# Reading substitutions in a minibinder against a response regulator receiver

The target is a response regulator receiver from Rhodomicrobium. Its binding site combines a nonpolar patch of helix, strand and loop residues with several polar side chains.

Target sequence: MVEQRALAGARVLIVEDDALSAHVAQEMLAELGCSVTGVAASVDQALHEINNEKQLDCVMLDVRLGRELSSDIATYLLQQNLPFIICSGYDIKLPGMNIPVVDKPYTVAALAQALSLAMTQKAL

Starting minibinder, 69 residues: NMSRREQIIKRFQKAWALGKEEREKEKRKILKEELKGEGDVSKDEILEMVFMAELAAAIEEKEKLLKNN

Predicted starting complex, target first:
Amino acid sequence: MVEQRALAGARVLIVEDDALSAHVAQEMLAELGCSVTGVAASVDQALHEINNEKQLDCVMLDVRLGRELSSDIATYLLQQNLPFIICSGYDIKLPGMNIPVVDKPYTVAALAQALSLAMTQKAL
Amino acid sequence: NMSRREQIIKRFQKAWALGKEEREKEKRKILKEELKGEGDVSKDEILEMVFMAELAAAIEEKEKLLKNN
């Protein structure tokens, strides 16, 4: 139940410090018809690229970037009203959190559903 | 009795309900205490719990600002 046509042409930034994981994400996004605007491996790089890309549709945000948490990126994305999904190694849910989460390892279908939800929820 | 993981999750949930300044103080306390120990919850999982709590707090603050505008 993937709406791949709704995702076609979506411009997505990958925030991931592991090169293999980033490559897999790029391949999955290409399968969905998305355009990868870049891959950021650190908080500072991600913030820079978010500020430099004016037509970014969504961000795939890994919780951990090496020894850092990506919390500052998530906060900034909220402030900018930019849709994002969380890529997490653990199944953690807290009340009031409506940001889509994909648990690693995730499938193309799970990724597509999360991306679609993130971009649709912002329109509300 | 609750498992250690359940106890840690409840501590973050209680911290999330506090005011912003006290939430941050309680999060740092929980993190400091739980990172000392080894148990049924890994350090990586505790750090992800911190992230989720921070995200939930940021969402709540944004929603409050939107209602006041």

All structures and binding effects here are computed, so treat them as plausible estimates rather than measurements. Each step modifies the current lead, initially the starting design. Substituted residues belong to the binder, and the partners they touch belong to the target.

## Q13M, A56F, I59F and K62W

Binder I59 rests on target L78 and M97, while K62 hydrogen-bonds to N81 and the L78 backbone. Q13 and A56 make little contact. Do these substitutions raise predicted binding?

They don't; they lower it. No reliable pose emerges, so the cause is unclear, though tryptophan may be unable to replace lysine's bonds.

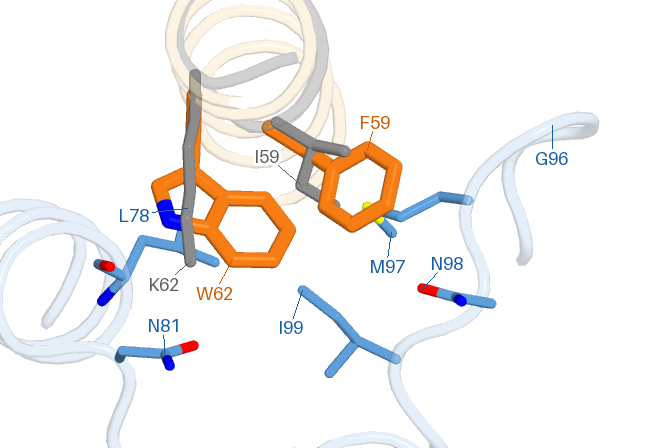
I59F and K62W near target L78, N81 and M97, with old side chains gray, new ones orange and target residues blue. Dashes in these pictures mark polar contacts in a single prediction; the text counts only contacts that most of the models share.

## A57G and E63K

Neither A57 nor E63, both on binder helix 3, steadily touches the target. Does replacing them raise, lower or preserve predicted binding?

It roughly preserves it, and the current lead stays. K63 only grazes target G96, which suggests a peripheral role.

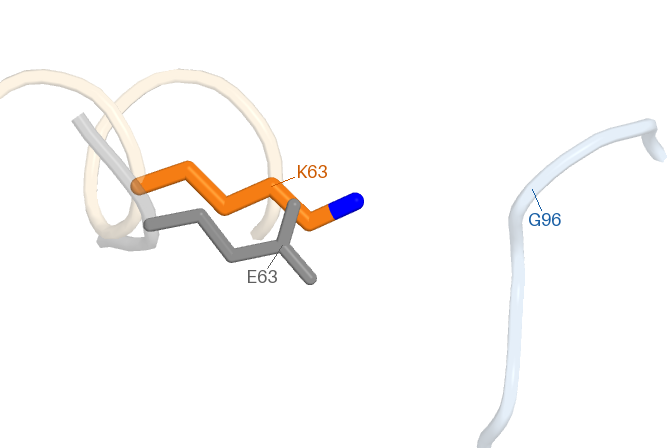
E63K beside target G96.

## L47Y and L55K

Binder L47 brushes target R64 and L69, while L55 nestles among L78, F84, I86, M97 and I99. Is modelled binding better after this step?

No, it is far worse, with no dependable pose. Burying a charged lysine among nonpolar side chains is the likely problem, though L47Y may contribute.

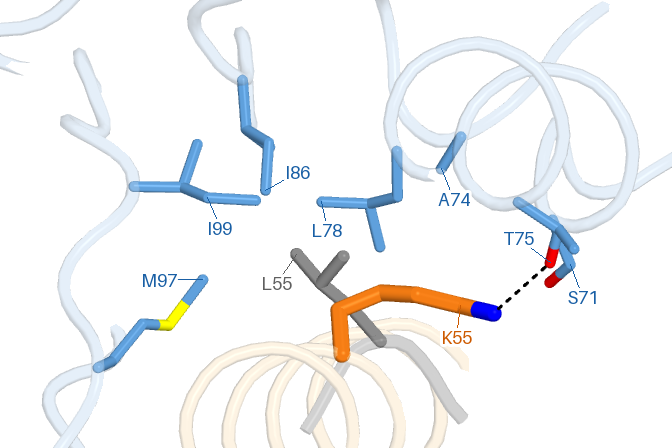
L55K among target L78, I86, M97 and I99.

## I9L and M52F

I9, on binder helix 1, has no steady partner; M52, on helix 3, touches target I92, L94 and M97. Keep or toss the pair?

Keep; predicted binding improves, and this becomes the current lead. L9 reaches I92 and L94, while F52 adds V63, I86, S88 and V101. The ring probably fills the nonpolar patch more fully, but either substitution could be responsible.

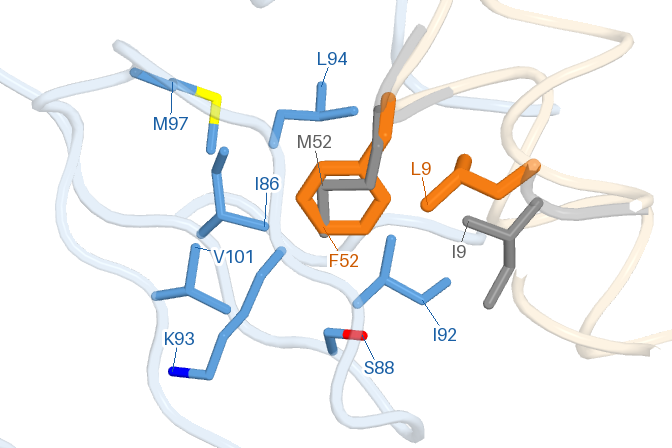
M52F and I9L near target I86, I92, L94 and V101.

## R5M, E45R, E48D and F51I

Binder R5 bonds to the target's D91 backbone, and E48 to S88 and the G89 backbone. E45 touches Y90, and F51 lies against L61, V63, A74 and I86, among others. Is this step expected to enhance or reduce affinity?

It is expected to reduce it. The binder shifts, those hydrogen bonds vanish, and I51 touches V63 and R64. A new salt bridge from D48 to R64 apparently cannot compensate.

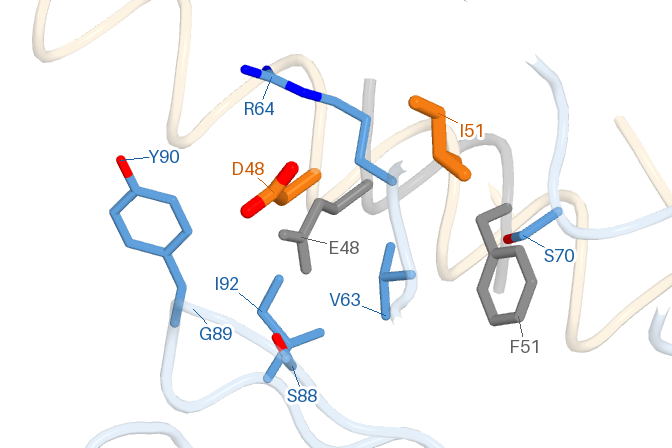
F51I and E48D near target V63, R64 and S88.

## L47F and E48P

Binder L47 makes only glancing contact, whereas E48 bonds to target S88 and G89. Is this pair positive, negative or null for predicted affinity?

Negative, most likely. F47 settles against R64 and L69, but P48 loses the hydrogen bonds and may distort helix 3.

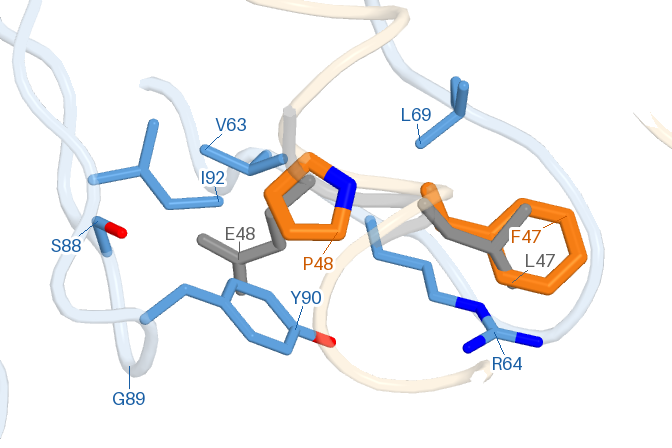
E48P and L47F near target R64, L69, S88 and G89.

## F52V and A56G

Binder F52 spans the nonpolar patch, and A56 skims target L94. Does shrinking both raise computed binding?

No, it lowers it. V52 retains only I92 and L94, and G56 grazes M97. Valine probably leaves empty space that the ring fills.

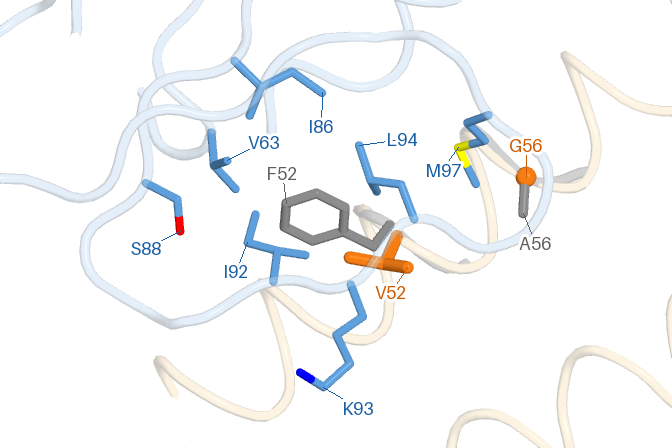
F52V and A56G near target I86, I92, L94 and M97.

## W16G, V50A, E54M and E63K

Binder V50 touches target L69 and E54 hydrogen-bonds to S71; W16 and E63 lack steady partners. Does predicted binding rise, fall or hold?

It rises greatly, and all four substitutions enter the current lead. No new side chain makes steady contact, although binder L47 now leans on R64 and E48 fits against S88. The contacts do not explain so large a gain.

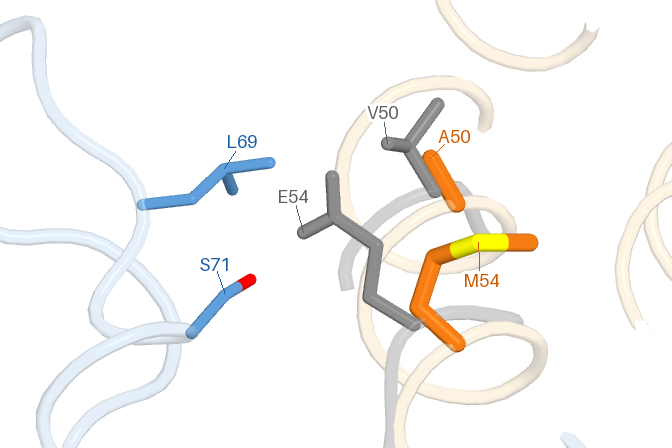
E54M and V50A near target L69 and S71.

## A17Q and M49L

Binder A17 has no regular partner, and M49 rests on target I92. Is predicted binding better afterward, or not?

It is worse. L49 still touches I92, but binder L9, Q13 and F52 lose their respective contacts with I92, L94 and M97. Branched leucine may disturb nearby packing.

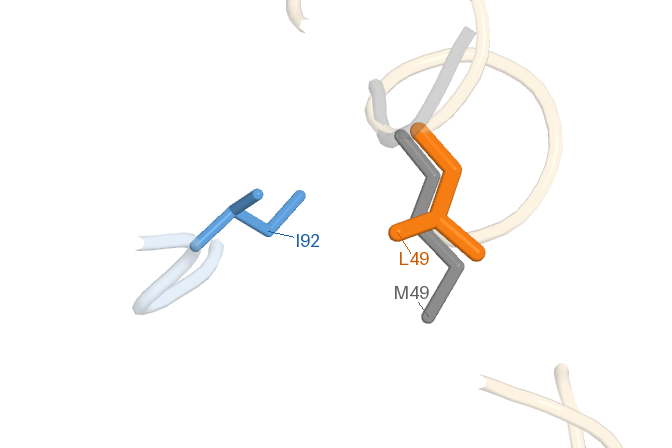
M49L beside target I92.

## L35N and E48Y

L35, on binder helix 2, makes no lasting target contact; E48 bonds to S88 and G89. Keep or toss these substitutions?

Toss; modelled binding worsens. Y48 lies against both residues without bonding to them, suggesting that bulk cannot replace the carboxylate. N35 might also weaken the binder's fold.

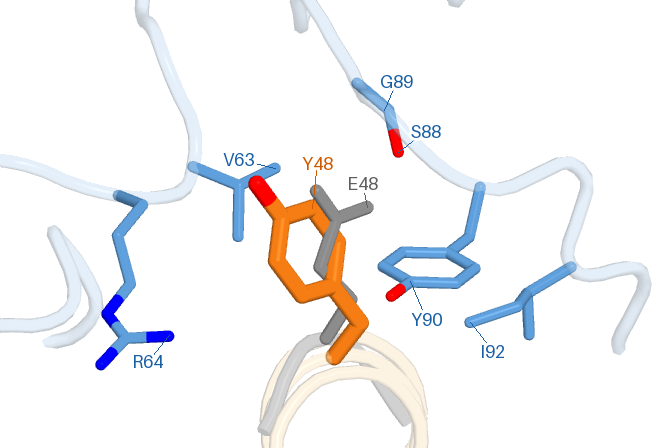
E48Y near target S88, G89 and Y90.

## R5K, A17M, M49L and L65A

Binder R5 bonds to the target's D91 backbone and M49 touches I92; A17 and L65 lack stable contacts. Should we expect enhanced or reduced affinity?

Reduced affinity is expected. K5 merely brushes D91, and although L49 keeps I92, binder L9 and Q13 again lose contacts. This recurrence casts suspicion on M49L without isolating it.

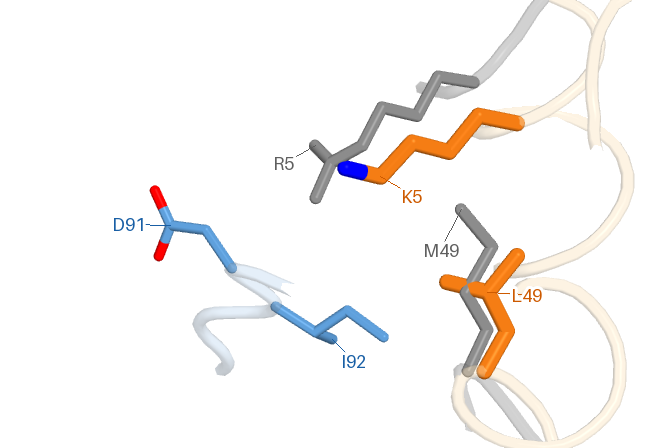
R5K and M49L near target D91 and I92.

## E45W, E48K, F52L and A53Y

Binder E45 touches target Y90, E48 bonds to S88 and G89, F52 fills the nonpolar patch, and A53 grazes L94. Is the predicted effect positive, negative or null?

Strongly negative, most likely, and the binder cannot be placed reliably. Charge reversal, a lost ring and added bulk could all contribute.

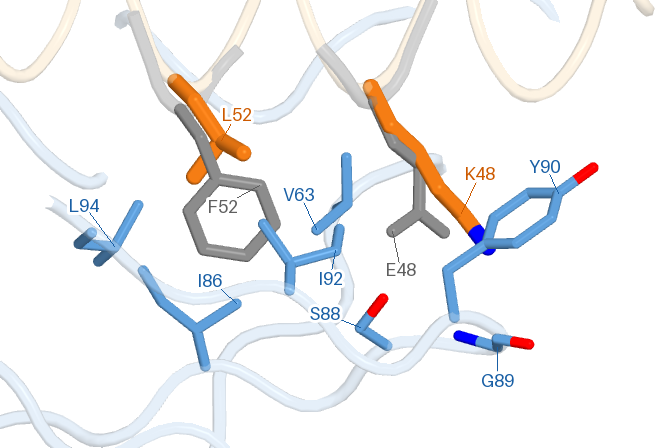
F52L and E48K near target I86, S88, G89 and I92.

## N1S and A53G

N1, at the binder's tip, has no steady partner, and A53 lightly touches target L94. Does this pair raise predicted binding?

It does, and both join the current lead. Neither new residue holds the target, but binder F51 regains L61, and F52 trades V63 for L94. Glycine may let helix 3 settle differently, though the contacts give no clear explanation.

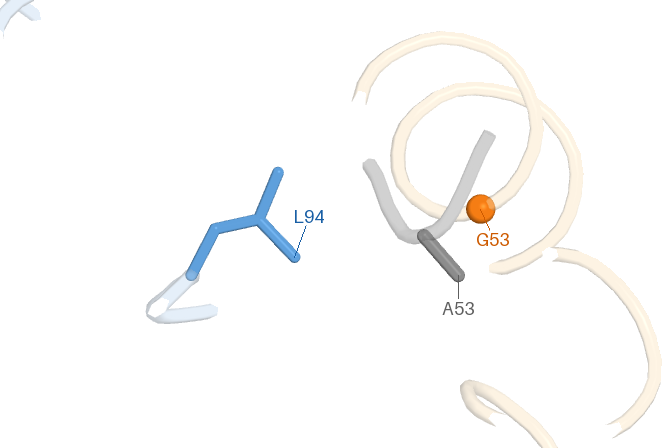
A53G beside target L94.

## E48H and L55K

Binder E48 bonds to target S88 and G89, while L55 sits among L78, L94, M97 and I99. Does replacing them raise, lower or preserve modelled binding?

It lowers it sharply, leaving no trustworthy pose. Both steps containing L55K fare this way, consistent with a cost for burying charge, though E48H may add to it.

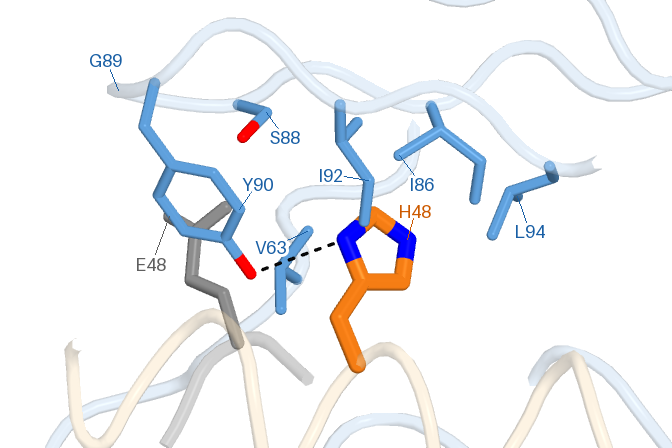
E48H near target S88, G89 and Y90.

## F52D and K62I

Binder F52 contacts target I86, I92, L94 and V101; K62 bonds to L78 and N81. Is computed binding better after this step?

No, it is much worse, and the pose is uncertain. Aspartate probably suits the oily patch poorly, and isoleucine's side chain cannot hydrogen-bond.

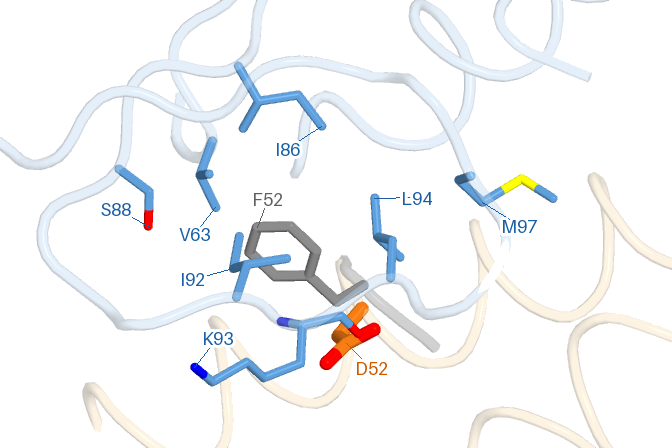
F52D among target I86, I92 and L94.

## D44A and L47V

Binder D44 forms a salt bridge with target R64, which L47 also touches. Keep or toss the pair?

Either; predicted binding is about the same, so the current lead stays. A44 retains contact with Y90, and V47 touches R64 and L69. The salt bridge seems dispensable, unless new packing offsets its loss.

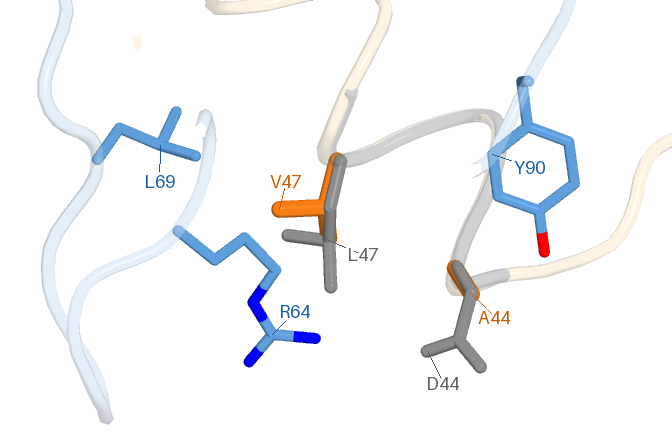
L47V and D44A near target R64, L69 and Y90.

## E48Y and L66W

Binder E48 bonds to target S88 and G89, and L66 skims L124. Is this step expected to enhance or reduce affinity?

It is expected to reduce it. W66 finds no steady partner, and Y48 bonds to the G89 backbone but not to S88. Glutamate may fit better because it engages both.

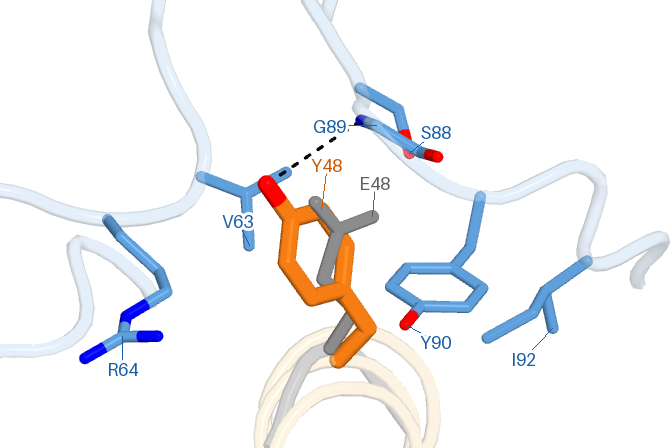
E48Y near target V63, S88 and G89.

## E45L and E48G

Both binder glutamates rest on target Y90, and E48 also supplies its hydrogen bonds. Is replacing them positive, negative or null for predicted affinity?

Negative, most likely. L45 moves to I92, G48 hardly touches the target, and binder S42 and D44 lose Y90. The hold on this target loop appears to loosen.

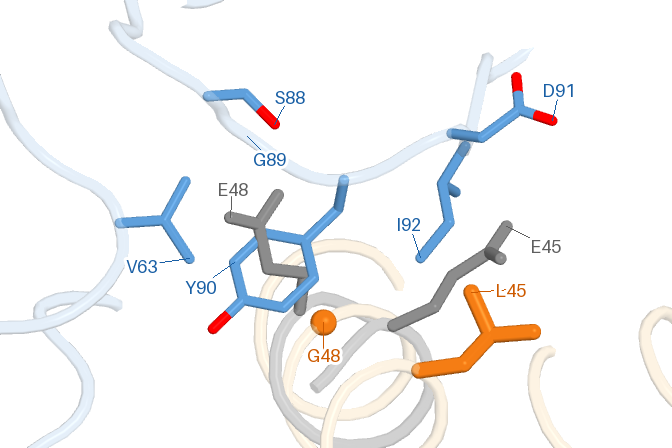
E48G and E45L near target S88, Y90 and I92.

## F51I and K63I

Binder F51 contacts target L61, V63, S70, S71, A74 and I86; binder K63 touches L124. Do these substitutions raise predicted binding?

They don't; they lower it greatly. I63 keeps L124, but I51 reaches only V63 and R64, and the binder shifts, as in the earlier F51I step. The ring probably helps seat helix 3.

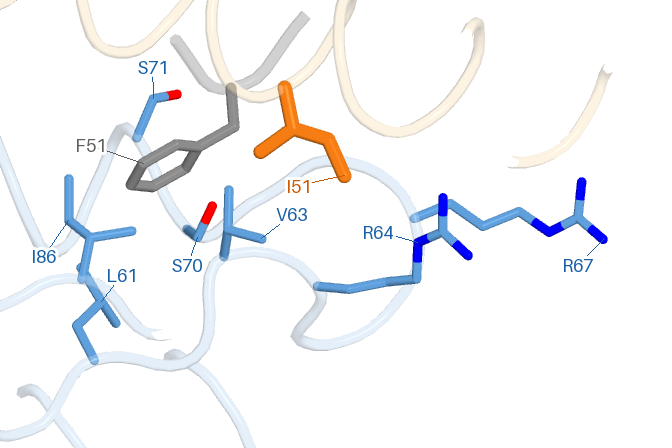
F51I near target L61, V63, R64 and I86.

## What this target wants from a binder

The best design carries N1S, I9L, W16G, V50A, M52F, A53G, E54M and E63K. Its predicted binding is far better than the starting design's, and its interface is modelled with confidence.

Final sequence: SMSRREQILKRFQKAGALGKEEREKEKRKILKEELKGEGDVSKDEILEMAFFGMLAAAIEEKKKLLKNN

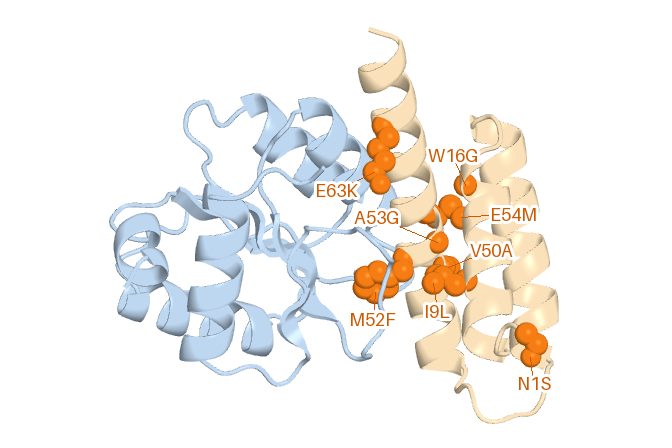
The final complex, with the target pale blue, the binder pale orange and side chains that differ from the start as orange spheres.

The predictions favor a binder whose helix 3 presents aromatic rings at 51 and 52 and a nonpolar side chain at 55, covering target L61, L78, I86, I92 and L94. They also favor glutamate at 48, bonding to target S88 and G89. Around this core, binder L9 and I59 add nonpolar contact, S42 and E45 meet Y90, and K62 bonds to L78 and N81. Binder positions 44 and 47 appear more tolerant.

Because the substitutions come in groups, single-position lessons remain inferences. Still, the predictions argue against charge at 52 or 55, smaller side chains at 51 or 52, leucine at 49, and giving up glutamate at 48.